# A minibinder for a ricin B lectin domain

The target is a ricin B lectin domain-containing protein from the fungal order Sordariales, and its sequence here may cover just one domain. The site is built from strands and loops, mixing aromatic and aliphatic side chains with polar and charged ones.

Target sequence: MPHAIPSHPPIIPLNLSTWYRLQPAALPDLSLDVINDGTQLTVGNLQLASTGDFSGQHWRLVPSATHPGYFRLVTMWLGPARALDVYGVETTEPRLAETGDEVAGQQWQLIGQGGDVWRLTNMESGPDSMFLDIQGDQSGVVMTEGRRETQRWRLVRIREMRTGEGEEGTE

Starting binder, 73 residues: MPRRSRKEFLEDLKPALEELAELMPDFSVREFLDYLKEHAPDEAEEFEERLGEDSEFRREFQSLHAAVHAAAR

Structure prediction before any mutation:
């Protein structure tokens, strides 16, 4: 008998005109967060912090021009000039870096887990794919191998795109 | 120039934030700083100084930044 893929709710499609908060599914009181370390506005510190209405916790997806299905991840705080990337000898250290069109660590793929839950990997993390995960002390993030529950991230819509189509003012 | 409290300075910045949000709804902190430099250079200088030295200001400004973006709704 072939091994069946576990059932999950239908995947909610990604919206490229929506700001998202990225929350670990295992720790919904925390969010992926960017705040400056007191240096010039071009550098941000990546961390996990208590969920709040902070522009450093508002992320959007920018489609890759060269890799269909891949996205650059940027914040409202720093804008499109800084993107989520990976660093280190084993490319296990997520961080913000200057946006580059051909930077493999900035090309992210989101793997649906059902509903608004995703695992996040990037082109630098292949072929044995590492995924965005929570550090053991819960203060930050790391790329890890294998399949772990701490690699599941909820993309929570902060703001629906208003289309101008005469939607009711229920929001 | 005498330093306003963090709360007073954020309130003084709010009109510029709201004005920029009308022009550029998804503005970044860099775009806001550029806006201040053009329209209120003394405010821009103080803004950069506070961002560089005051971690509470950075967090409170991020909250205001997010709130102004939402309130432009």
């Amino acid at each position: 008998m072939p091994h069946a893929i576990p059932s999950h709710p239908p995947i909610i499609p990604l919206n490229l005109s929506t700001w998202y908060r990225l929350q670990p599914a295992a720790l919904p009181d925390l969010s992926l967060d960017v705040i400056n370390d007191g240096t010039q506005l071009t550098v941000g510190n990546l961390q996990l912090a208590s969920t709040g209405d902070f522009s450093g916790q508002h992320w959007r997806l920018v489609p890759s021009a060269t890799h269909p299905g891949y996205f650059r991840l940027v914040t409202m705080w720093l804008g499109p000039a800084r993107a989520l990337d990976v660093y280190g000898v084993e490319t296990t250290e997520p961080r913000l870096a200057e946006t580059g069109d051909e930077v493999a660590g900035q090309q992210w793929q989101l793997i649906g887990q059902g509903g608004d839950v995703w695992r996040l990997t990037n082109m630098e993390s292949g072929p044995d794919s590492m995924f965005l995960d929570i550090q053991g002390d819960q203060s930050g993030v790391v790329m890890t191998e294998g399949r772990r529950e701490t690699q599941r991230w909820r993309l929570v819509r902060i703001r629906e795109m208003r289309t101008g189509e005469g939607e009711e003012g229920t929001e | 120039m005498p330093r306003r409290s963090r709360k007073e300075f954020l309130e003084d910045l709010k009109p510029a934030l709201e004005e920029l949000a009308e022009l550029m709804p998804d503005f970044s902190v860099r775009e806001f700083l550029d806006y201040l430099k053009e329209h209120a250079p003394d405010e821009a200088e103080e803004f950069e100084e506070r961002l560089g030295e005051d971690s509470e200001f950075r967090r409170e400004f991020q909250s205001l930044h997010a709130a102004v973006h939402a309130a432009a709704r």

All structures here are models, so read every effect on binding as a prediction, not a measurement. Each mutant is made from the best binder so far, the reference, and compared with it.

## Helix 4 and its neighbor

We begin with L51R and A66L. In helix 3, Leu51 grazes target Gly38, Leu41 and Trp77; in helix 4, Ala66 rests on target Asp53, Phe54 and Ser55. Does this mutant improve binding?

Result: No, predicted binding declines sharply. Arg51 forms a salt bridge with target Asp37, and Leu66 reaches target His58, Met76 and Met161, but binder Val29 and Arg59 lose some packing. The larger side chains may disturb the fit, though we cannot blame either alone.

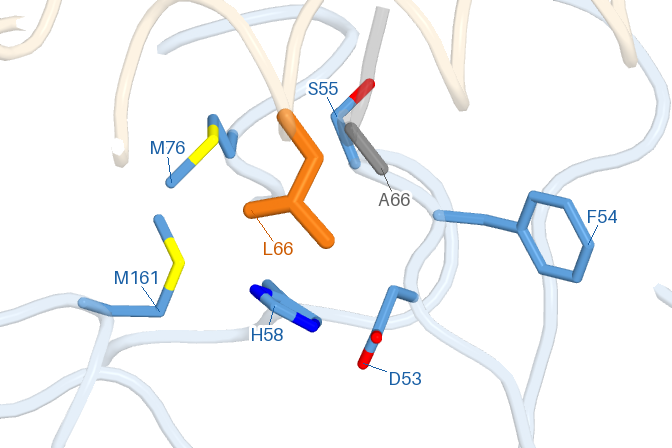
A66L near target Asp53, Phe54 and His58, with the old side chain gray, the new one orange and target residues blue. The close-ups each come from a single predicted structure, whose polar contacts are dashed; some don't hold up in repeat predictions, and the text doesn't count them.

What is the net effect of A66T alone, which puts threonine against target Asp53, Phe54 and Ser55?

Result: No net effect is predicted. Thr66 hydrogen-bonds to the backbone of target Asp53 and touches target His58. Threonine seems to fit, but added contacts need not add affinity.

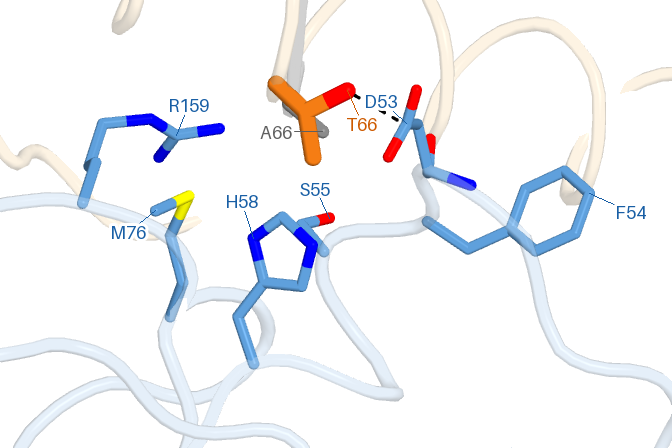
A66T beside target Asp53, Phe54, Ser55 and His58.

Next come Q62T and A70E. Gln62 hydrogen-bonds to the backbone of target Val34 and lies against target Phe54 and Trp77, while Ala70 hardly reaches target Arg159. Does this mutant bind less or more avidly?

Result: Less avidly, in the model. Thr62 loses the Val34 bond and Phe54 contact, and Glu70 gains nothing. Threonine may be too short, although the changes are not tested separately.

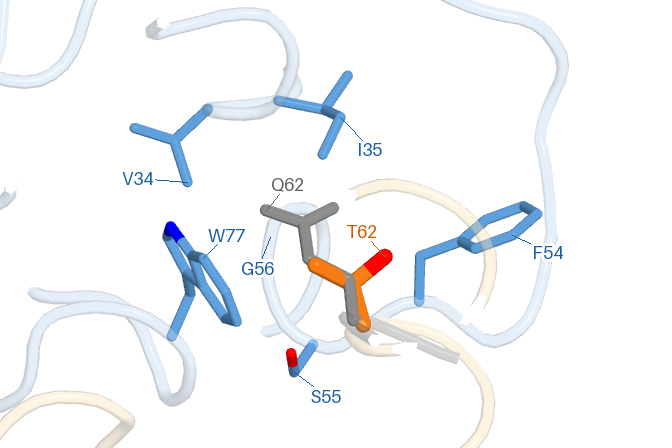
Q62T among target Val34, Phe54, Ser55 and Trp77.

Binder Arg59 forms a salt bridge with target Asp33 and touches target Ile35 and Phe54. Binder His65 hydrogen-bonds to target Ser55 and meets target Met76 and Trp77. Does R59M with H65Q improve binding?

Result: No, computed binding falls steeply. Met59 keeps only Phe54, and Gln65 only Ser55. Losing the charge pair, the ring's packing or both probably explains the drop.

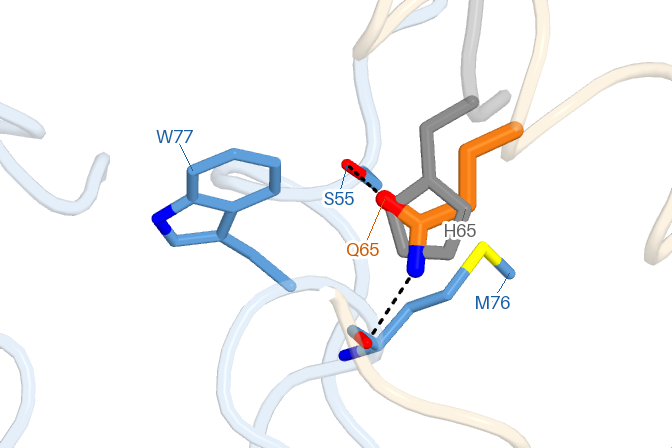
H65Q beside target Ser55, Met76 and Trp77.

## The loop and helices 2 and 3

In the binder loop before helix 2, Ser28 brushes the target stretch from Met76 to Gly79. What is the net effect of S28I?

Result: A net loss in predicted binding. Ile28 presses on target Leu78 and Gly79, while binder Arg59 leaves target Ile35. Despite new contacts elsewhere, a branched side chain may sit poorly against this target loop.

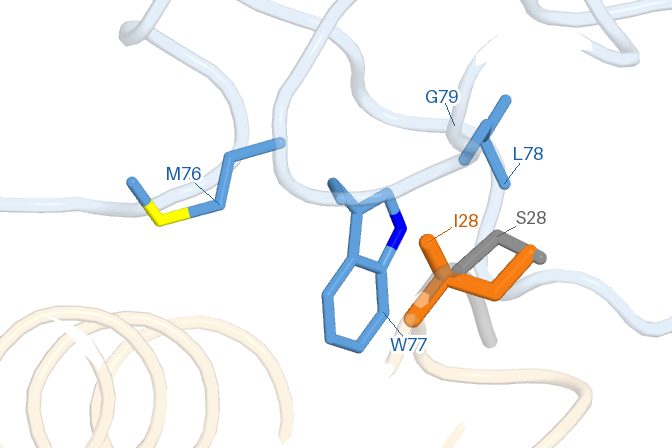
S28I alongside target Met76, Trp77, Leu78 and Gly79.

Nearby, binder Pro25 has no steady contact with the target. Does P25V bind less or more avidly than the reference?

Result: More avidly, by prediction, and P25V is carried forward. Val25 touches target Thr163, and its backbone hydrogen-bonds to target Arg162, although helix 4 loses some contacts. Replacing proline frees the backbone and restores an amide hydrogen, which may help the loop settle.

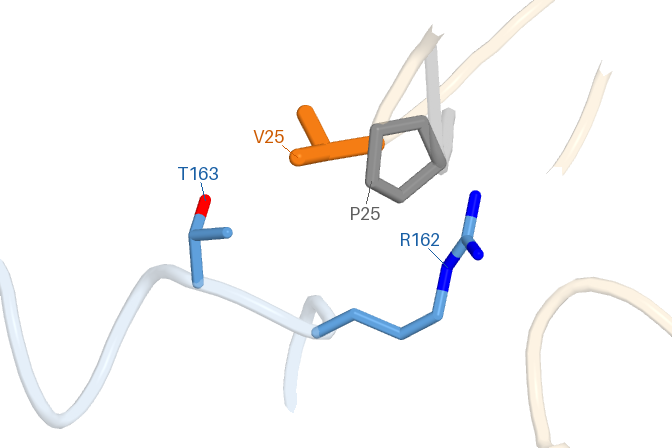
P25V next to target Arg162 and Thr163.

On helix 2, Arg30 only skims target Gln40 and Leu41. Does R30Q improve on our new reference?

Result: No, predicted binding is on a par. Gln30 still skims Leu41, suggesting that the positive charge contributes little.

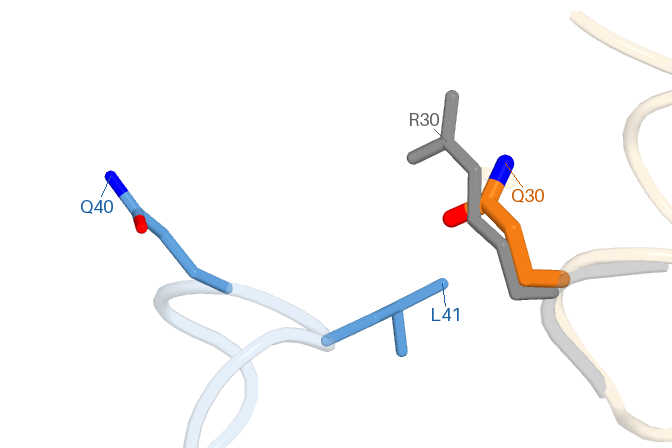
R30Q near target Gln40 and Leu41.

The backbone of binder Met24 hydrogen-bonds to target Arg162. What does M24L do on balance?

Result: No net effect on modelled binding. Leu24 has no lasting target contact, while binder Arg30 settles against target Leu41. The lost bond may be minor, or offset by that packing.

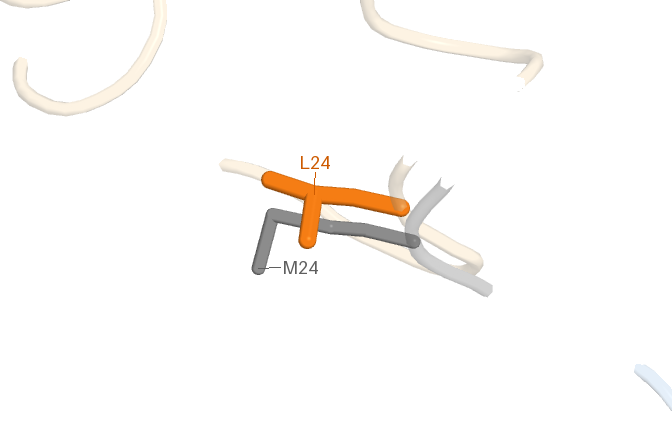
M24L, with no target residue close enough to be drawn.

Glu48, on helix 3, lacks a steady partner on the target. Is E48I a less or more avid binder?

Result: About equally avid, the model says. Ile48 reaches target Thr39, a contact perhaps too peripheral to matter.

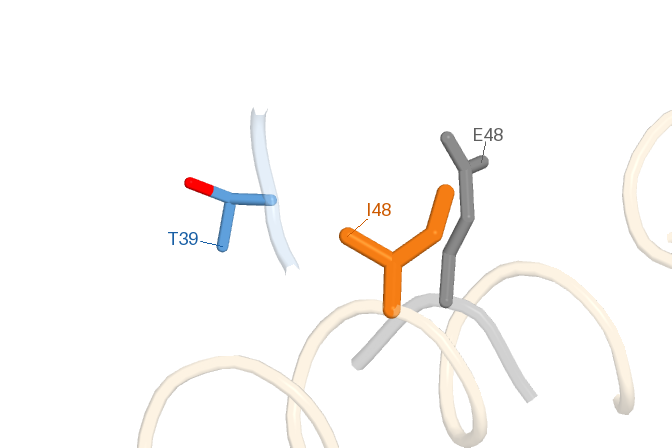
E48I beside target Thr39.

## Along the face of helix 4

Binder Phe61 lies against target Trp77. Does removing its side chain with F61G improve binding?

Result: No, predicted binding declines greatly. The mutant cannot be placed reliably on the target, so its contacts are unknown. Glycine removes aromatic packing and tends to loosen helices, and either could be responsible.

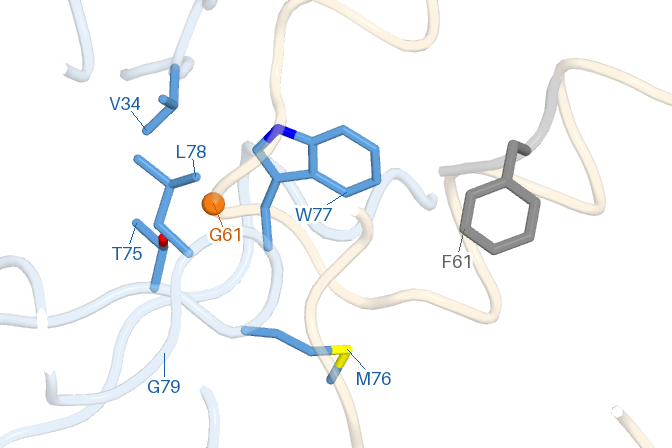
F61G laid onto the earlier design's pose, near target Val34, Met76 and Trp77.

Binder Gln62 touches target Phe54, Ser55 and Trp77, and binder His65 touches target Ser55, Met76 and Trp77. What is the net effect of Q62E with H65L?

Result: A large net loss in computed binding. The binder shifts: Glu62 hydrogen-bonds to Ser55, Leu65 scarcely meets it, and neither touches Trp77. Binder Asp26 also slips off target Trp19. Lost tryptophan packing is a plausible cause, but we cannot divide it between the changes.

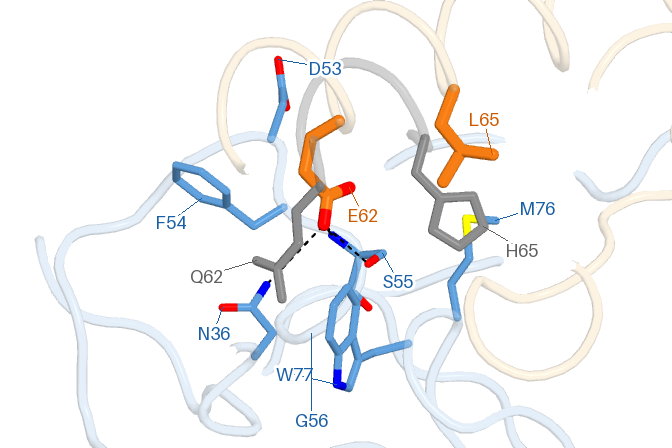
Q62E and H65L among target Phe54, Ser55, Met76 and Trp77.

Near the helix's end, Ala70 now rests on target Arg159. Does A70S bind less or more avidly?

Result: Equally avidly, as far as the prediction tells. Ser70 just brushes target Arg159 and Arg162, so either small residue seems acceptable.

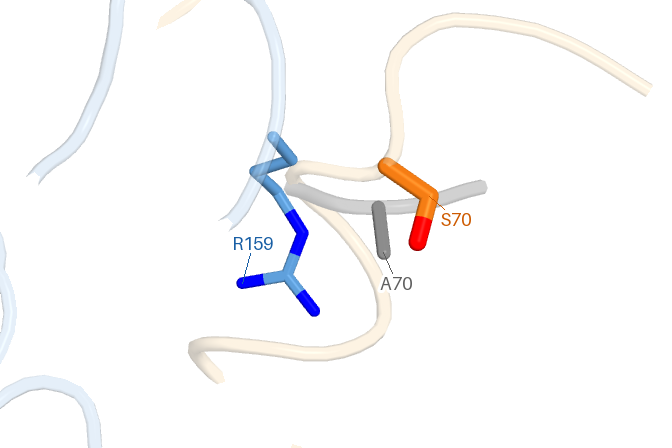
A70S next to target Arg159.

## Around the start of helix 2

In the current reference, Ser28 sits against target Leu78. Does adding a methyl group through S28T improve binding?

Result: No, predicted binding is far weaker. Thr28 contacts target Leu78 and Gly79, and binder Asp26 loses a salt bridge to target Arg60. Threonine and isoleucine both branch next to the backbone, so shape is a likelier problem than polarity.

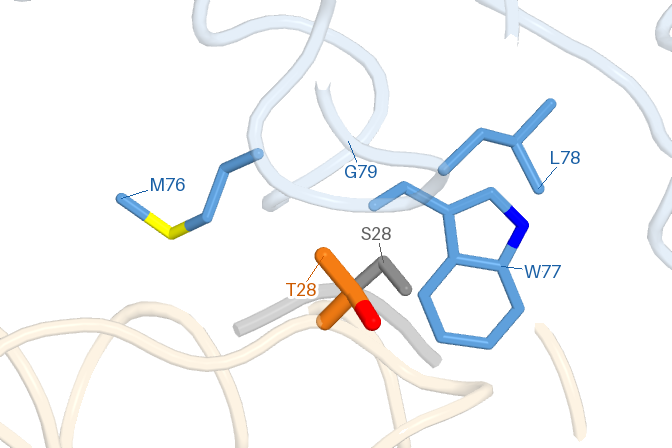
S28T alongside target Trp77, Leu78 and Gly79.

Return to binder Arg30 and its glancing contact with target Gln40 and Leu41. What is the net effect of R30G?

Result: Essentially none is predicted. Gly30 grazes Leu41, and binder Ala70 loses its packing against target Arg159. Again the arginine looks dispensable.

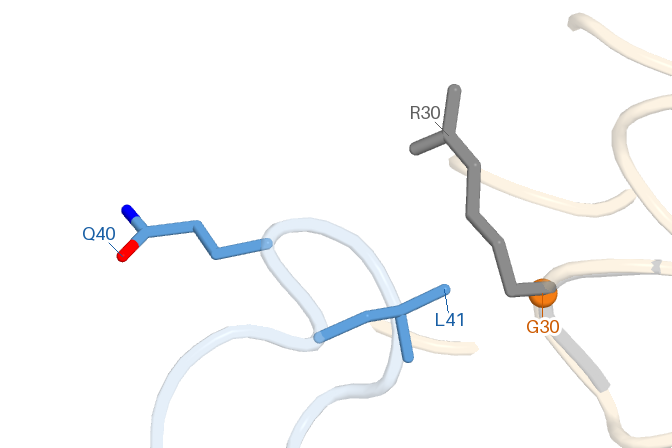
R30G near target Gln40 and Leu41.

## Helix 4 and the interface edges

Binder Ala66 now lies against target Asp53 and Ser55. Does A66I bind less or more avidly?

Result: Less avidly, in the model. Ile66 adds target Phe54 and His58, but binder Gln62 loses its backbone bond to Ser55, and binder Asp26 its packing against target Trp19. Since threonine is tolerated, the limit here is probably bulk rather than branching.

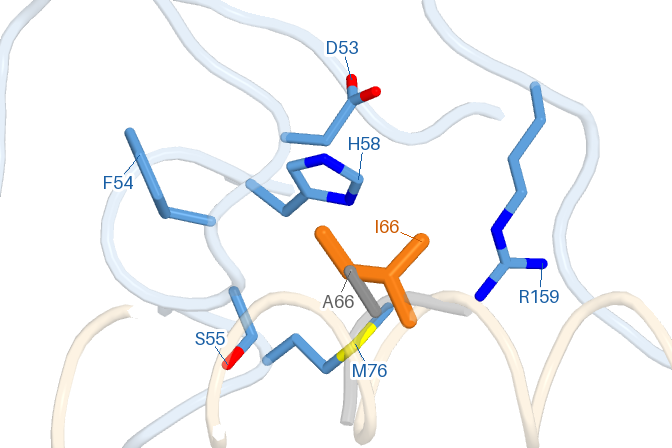
A66I among target Asp53, Phe54, Ser55 and His58.

Binder Arg58 hydrogen-bonds to the backbone of target Asn36 and touches target Trp77, while binder His69 rests on target Met76. Does R58Q with H69N improve binding?

Result: Yes, predicted binding improves, and both changes join the reference. The new residues keep those contacts, and Gln58 adds target Ile35. Binder Gln62 regains its bond to target Val34, and binder Asp26 bonds with target Trp19 and Arg159, though some loop bonds to target Arg60 and Arg162 disappear. Smaller polar side chains may seat the helix better, but neither change can claim the credit alone.

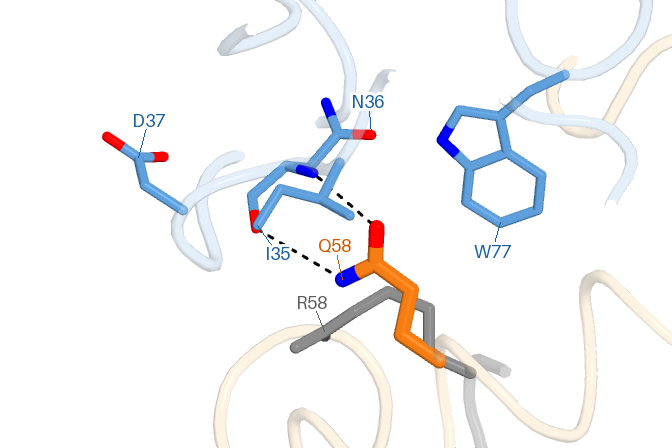
R58Q beside target Ile35, Asn36, Asp37 and Trp77.

Binder Arg30 now hydrogen-bonds to the backbone of target Gln40, and the binder's terminal Arg73 grazes target Arg162. What is the net effect of R30Q with R73Q?

Result: No net effect is computed, so the reference stands. Gln30 only brushes target Leu41, and Gln73 has no steady partner. Neither arginine appears important.

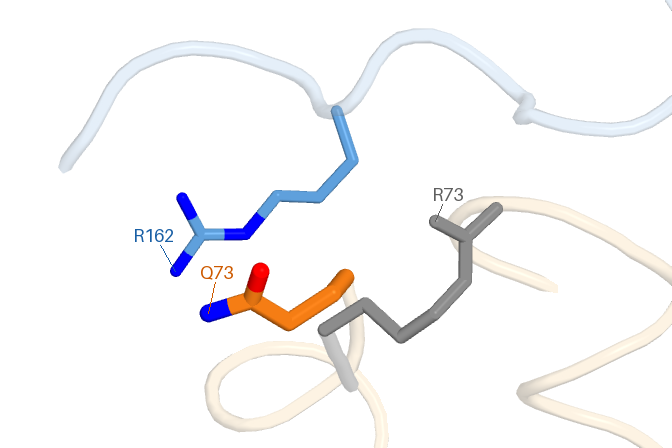
R73Q near target Arg162.

## What this target wants

The best design carries P25V, R58Q and H69N. It is predicted to bind far better than the start, with a confidently modelled interface.

Final sequence: MPRRSRKEFLEDLKPALEELAELMVDFSVREFLDYLKEHAPDEAEEFEERLGEDSEFQREFQSLHAAVNAAAR

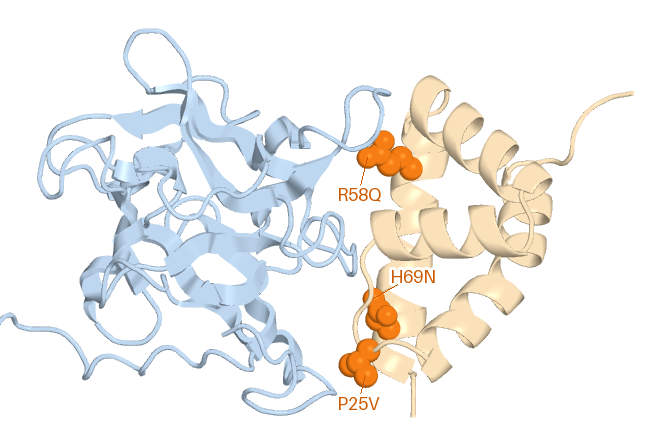
The final complex, with the target pale blue, the binder pale orange and side chains that differ from the start as orange spheres.

The predictions favor surrounding target Trp77 with hydrophobic binder residues Val29, Leu51 and Phe61, together with the ring of His65. Along helix 4, they favor glutamines at 58 and 62 that bond to the target backbone, arginine at 59 opposite target Asp33, and asparagine at 69 against target Met76. Much of this evidence comes from paired changes, so individual contributions remain uncertain.

In the binder loop, the models prefer valine to proline at 25 and a small, unbranched serine at 28. Binder Asp26, never itself changed, engages target Trp19 and Arg159. Binder positions 24, 30, 48, 70 and 73 tolerate the changes tried.

The predictions argue against branching at 28, glycine at 61, side chains bulkier than threonine at 66, and trading established packing for a longer list of contacts.